# Shaping a nanobody against a Limisphaerales nucleotidyltransferase

The target is a nucleotidyltransferase family protein from Limisphaerales, possibly a single domain of it.

Target sequence: MRTCGILLAAGRARRMGQPKLLLPWGHSTVLATVADAFLGAGLDPVLVVVGPGSEALRAALTGRPVRLVENPDPEGEMLRSVRCGLSAAPKDADAFAVSPADLPGLTAELIRGLLTGHERLGGKITVPVWQGRRGHPLIFAAELRAEVLSRFDGVGLRGLLEAHAAEVREWPAPDASPLLDFDTPEDYARGLARWKTARAGGDPR

Starting nanobody: QVQLVESGGALVQPGGSLRLSCAASGFTFSKYVSRWYRQAPGKEREWVAGMAPDSDDISYEDSVKGRFTISRDDARNTVYLQMNSLKPEDTAVYYCNVELGRNYWGQGTQVTVSS

The site spans helices and loops. The target's helices supply basic R80, R83 and R145, along with A146, E147, L149 and S150, while its loops add K91, R151 and D153. At the start, the binder's R35, D54, D57 and E99 form salt bridges with target D153, K91, R145 and R80, respectively.

Numbering is sequential along each chain and follows no antibody scheme. All structures and effects on binding are a prediction model's presumably sensible guesses, and none is measured. Each candidate changes the binder and is compared with the parent sequence, meaning the best design so far.

## G101R

Problem: What happens when arginine replaces a glycine in CDR3?

Solution: G101R is predicted to stabilize the complex and is carried forward. The glycine has no consistent partner, whereas arginine grazes target D73 and R80. Its reach toward acidic D73 may help, though such faint contacts explain little.

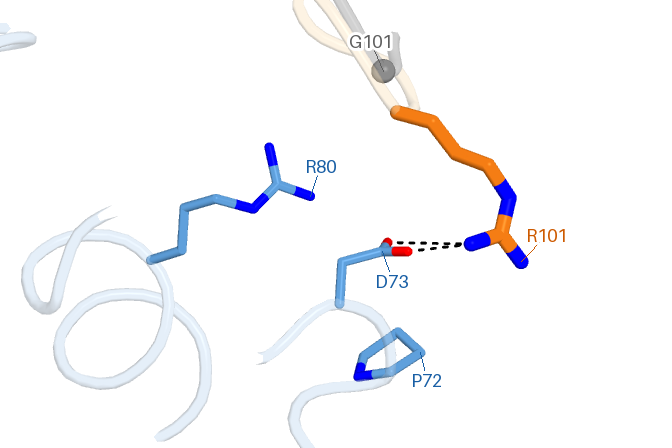
G101R near target P72, D73 and R80, with the old side chain gray, the new one orange and target residues blue. Each close-up shows one of several predicted models, with close polar atoms joined by dashes; only those that persist from model to model count as bonds in the text.

## G50E

Problem: How does glutamate fare in place of a CDR2 glycine?

Solution: It underperforms badly in silico, so G50 stays. The glycine sits just within reach of target S150, and the variant cannot be placed reliably. There may be too little room for a long, charged side chain.

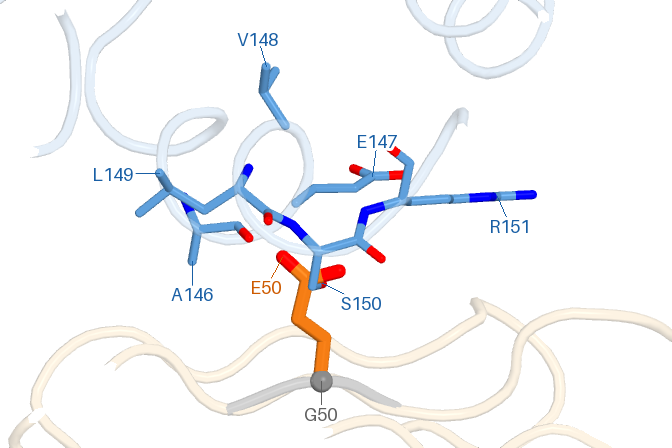
G50E laid onto the parent's pose, near target A146, L149 and S150.

## V33T

Problem: Threonine resembles valine with one methyl exchanged for a hydroxyl. What does that exchange do in CDR1?

Solution: The change is predicted to destabilize the complex greatly and is set aside. Both residues rest against target S150, and binder E99 and L100 even gain contacts with target R80. The contacts do not account for the loss.

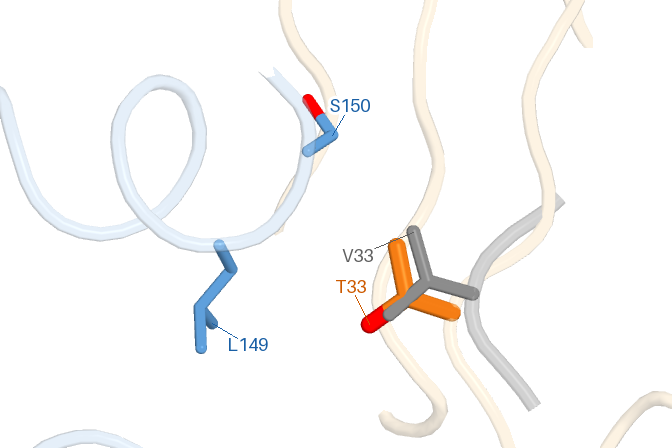
V33T beside target L149 and S150.

## S59G and R101Q

Problem: What if CDR2 loses a serine side chain while a CDR3 arginine becomes glutamine?

Solution: Predicted stability is essentially unchanged, and the parent sequence stands. S59 lies against target A146 and E147 and hydrogen-bonds to S150; glycine only brushes A146. Q101 loses arginine's faint contacts. A new contact between framework W47 and target E147 may partly compensate.

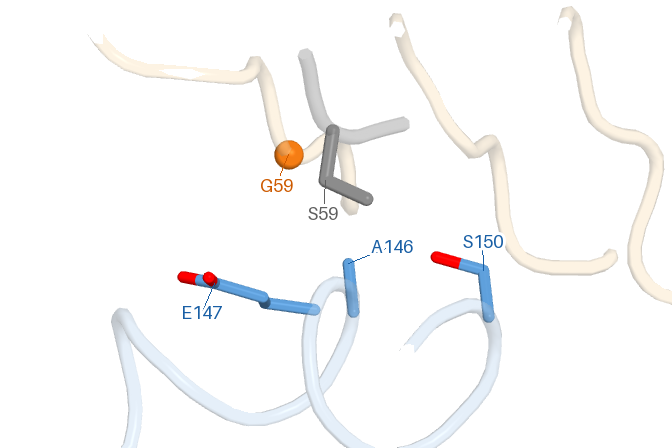
S59G beside target A146, E147 and S150.

## V33T and I58T

Problem: What follows from placing threonine at both CDR1 position 33 and CDR2 position 58?

Solution: The pair outperforms the parent sequence in silico, and both changes are kept. T33 now nestles against target L149 as well as S150, while residue 58 skims target A146 before and after. Only I58T separates this candidate from V33T alone, so it makes the difference in this background, although its own contacts do not show why.

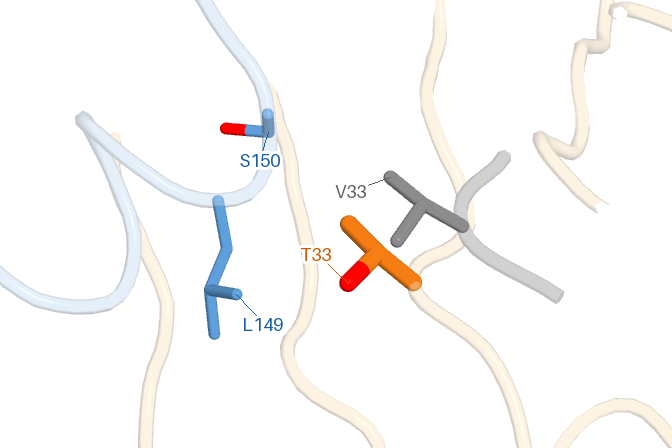
V33T with target L149 and S150.

## R35S and D57E

Problem: Suppose a CDR1 arginine shrinks to serine and a CDR2 acid grows by one carbon. How does the complex respond?

Solution: Strong destabilization is predicted, and neither change is adopted. R35 bridges to target D153 and hydrogen-bonds to the backbone of S150, whereas serine hardly reaches S150. E57 keeps the salt bridge to target R145 and adds packing, so losing arginine seems the likelier cause.

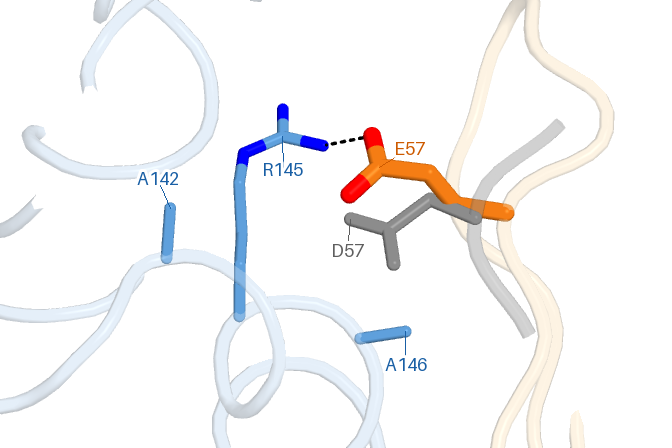
D57E near target A142, R145 and A146.

## T33N and A52G

Problem: What comes of asparagine in CDR1 combined with glycine in CDR2?

Solution: This candidate underperforms by a wide margin in silico and is dropped. In the parent sequence, T33 fits against target L149 and S150, and A52 lightly meets target R145 and L149. The variant has no dependable pose. Both changes remove a methyl group near that leucine, which may cost nonpolar contact.

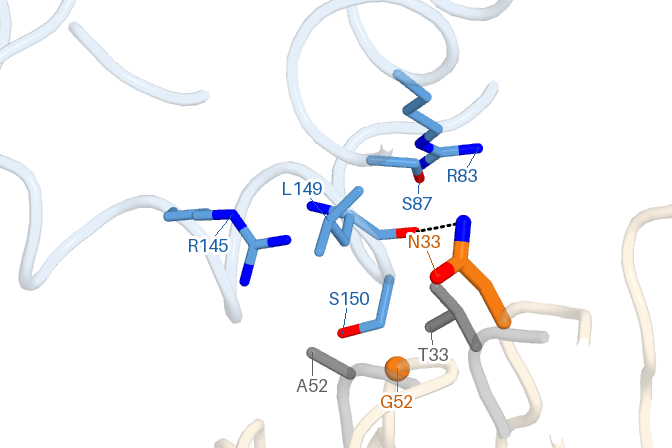
T33N and A52G near target R145, L149 and S150.

## T33S, D54G and L100F

Problem: How do smaller residues in CDR1 and CDR2 combine with an aromatic ring in CDR3?

Solution: Together they are predicted to destabilize the complex severely, so the parent sequence remains. There, T33 meets target L149 and S150, D54 grazes target K91, and the L100 backbone hydrogen-bonds to target R80. With three changes and no trustworthy pose, the cause cannot be assigned.

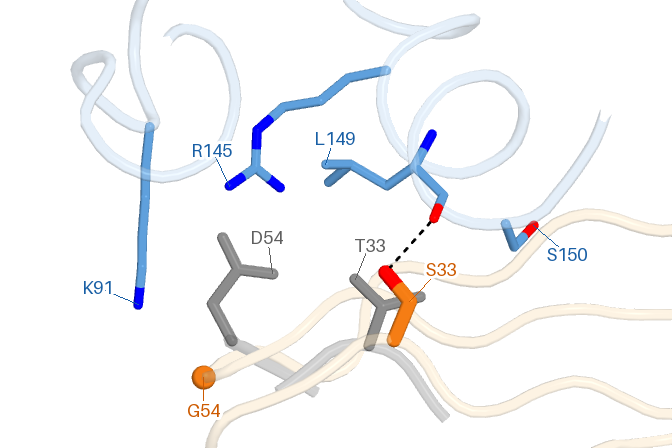
T33S and D54G near target K91, L149 and S150.

## D57E and R102K

Problem: Both changes, one in CDR2 and one in CDR3, preserve charge. What is their effect?

Solution: The prediction is a more stable complex, and both join the parent sequence. In this model E57 lies against target R145, replacing aspartate's salt bridge, while residue 102 stays at the fringe of target R80. Glutamate's extra methylene may improve the fit, but neither change is tested alone.

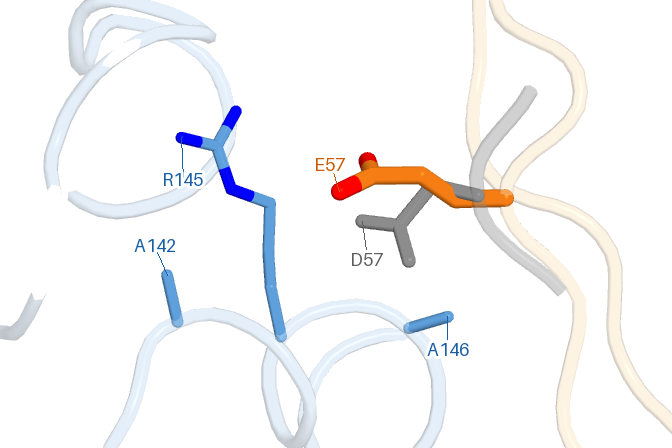
D57E beside target A142, R145 and A146.

## T33D, G50S and E99Y

Problem: What results when CDR1 gains an acid, CDR2 gains a serine and CDR3 trades an acid for tyrosine?

Solution: In silico the trio underperforms heavily and is discarded. No reliable pose emerges. Tyrosine cannot keep E99's salt bridges to target R80 and R83, aspartate would put charge beside target L149, and serine might crowd target S150. Any of these could contribute.

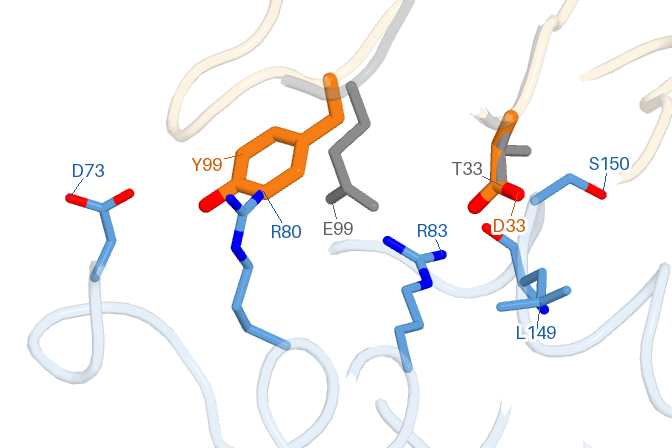
E99Y and T33D laid onto the parent's pose, near target R80, R83, L149 and S150.

## R35K and D54E

Problem: How do lysine in CDR1 and glutamate in CDR2 compare with the similarly charged residues they replace?

Solution: They perform about equally in silico, and the parent sequence is retained. K35 still leans on target S150 but loses arginine's hydrogen bond there and its salt bridge to target D153. E54 turns a glancing contact with target K91 into a backbone hydrogen bond, perhaps offsetting the loss.

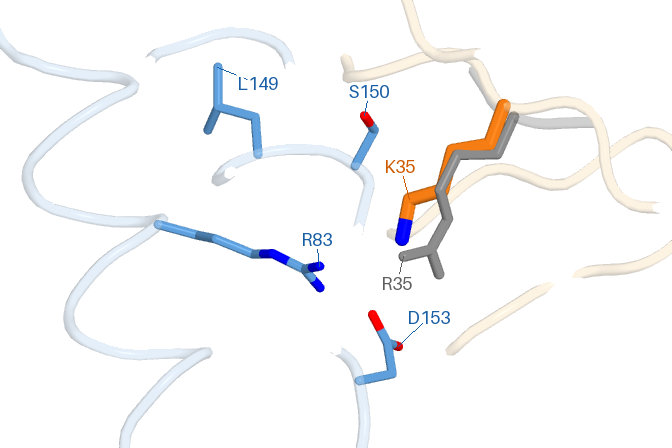
R35K among target R83, S150 and D153.

## G50Y and S59K

Problem: What happens when CDR2 takes on both a tyrosine and a lysine?

Solution: The complex is predicted to be far less stable, and both changes are rejected. G50 lies near target S150, and S59 against target A146 and E147. The variant's placement is uncertain, but bulky residues plausibly keep this face from settling onto the helix.

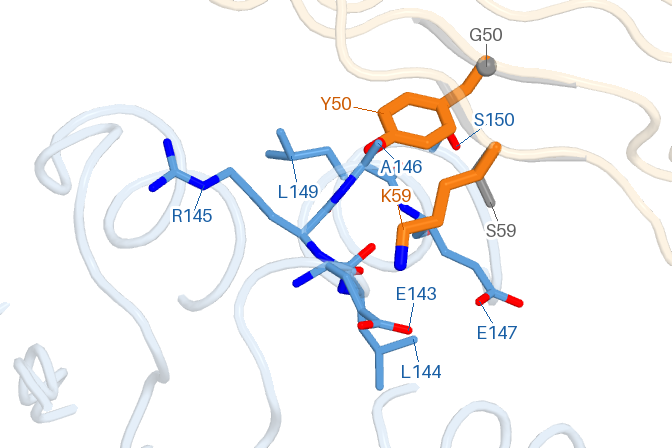
S59K and G50Y laid onto the parent's pose, along target A146, E147 and S150.

## F29L, E99Y and N103D

Problem: Tyrosine enters CDR3, a negative charge moves from position 99 to 103, and a CDR1 phenylalanine becomes leucine. What is the net result?

Solution: The candidate outperforms the parent sequence in silico, and all three changes carry forward. Y99 gives up glutamate's salt bridges to target R80 and R83, but stays against R80 and hydrogen-bonds to target D73. Where N103 only brushes target D153, D103 bridges to target R80, though its charge sits close to that of D153.

Residue 29 has no lasting contact in either form. Aspartate may take over the charge pairing while tyrosine adds a new partner, but their contributions are not separated.

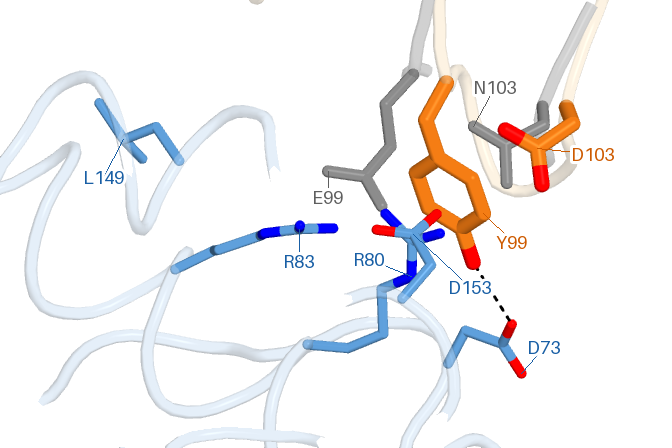
E99Y and N103D near target D73, R80, R83 and D153.

## S59R and Y99L

Problem: How does the binder fare with arginine in CDR2 and leucine in CDR3?

Solution: It underperforms sharply in silico, leaving the parent sequence in place. No convincing pose is found. Leucine cannot make Y99's hydrogen bond to target D73, and arginine may be too large for serine's place against target A146 and E147, despite the nearby negative charge.

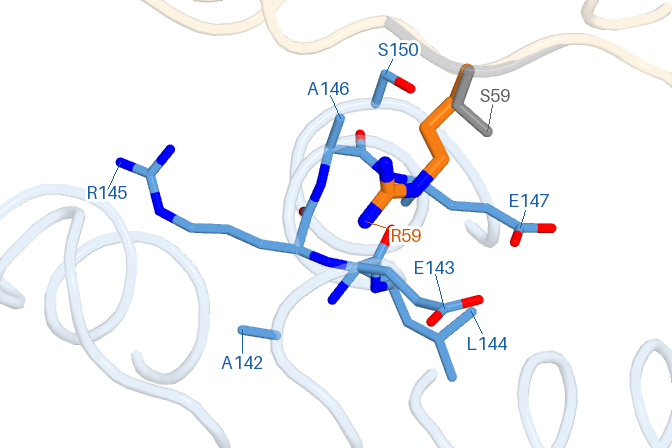
S59R laid onto the parent's pose, near target A146, E147 and S150.

## P53V, D54T and R101V

Problem: What do three beta-branched residues, two in CDR2 and one in CDR3, bring?

Solution: They are predicted to destabilize the complex and are not kept. V53 loses proline's light contacts with target S87, K91 and L149, T54 loses the backbone hydrogen bond to target K91, and V101 loses arginine's packing against target P72. The bridge from binder D103 to target R80 also disappears, suggesting a wider loosening.

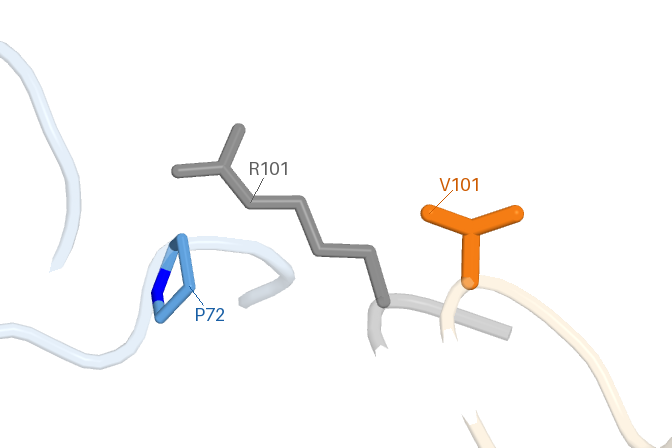
R101V beside target P72.

## What this target wants

The best design carries F29L, V33T, D57E, I58T, E99Y, G101R, R102K and N103D. It far outperforms the starting nanobody in silico, and its interface is modelled with confidence.

Final nanobody: QVQLVESGGALVQPGGSLRLSCAASGFTLSKYTSRWYRQAPGKEREWVAGMAPDSDETSYEDSVKGRFTISRDDARNTVYLQMNSLKPEDTAVYYCNVYLRKDYWGQGTQVTVSS

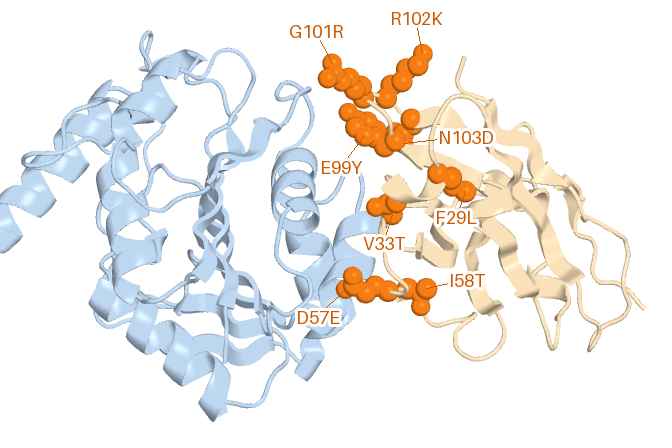
The final complex, with the target pale blue, the binder pale orange and side chains that differ from the start as orange spheres.

Around target L149 and S150, the predictions favor a close fit from binder T33, provided T58 accompanies it. Binder R35 and W47 hydrogen-bond to target S150, and R35 also pairs with target D153. A long, basic side chain appears to suit position 35.

The target's arginines are best matched, in these models, by acids: binder E57 both packs and forms a salt bridge with target R145 in the final complex, and D103 pairs with target R80. Binder Y99 offers a ring to target R80 and a hydrogen bond to D73. At the edges, binder R101 reaches target P72, and D54 makes a backbone hydrogen bond with target K91.

The predictions also favor glycine at binder position 50 and a small residue at 59. They argue against bulk at either place, serine at 35, and asparagine, serine or aspartate at 33, although most of that evidence comes from combined changes.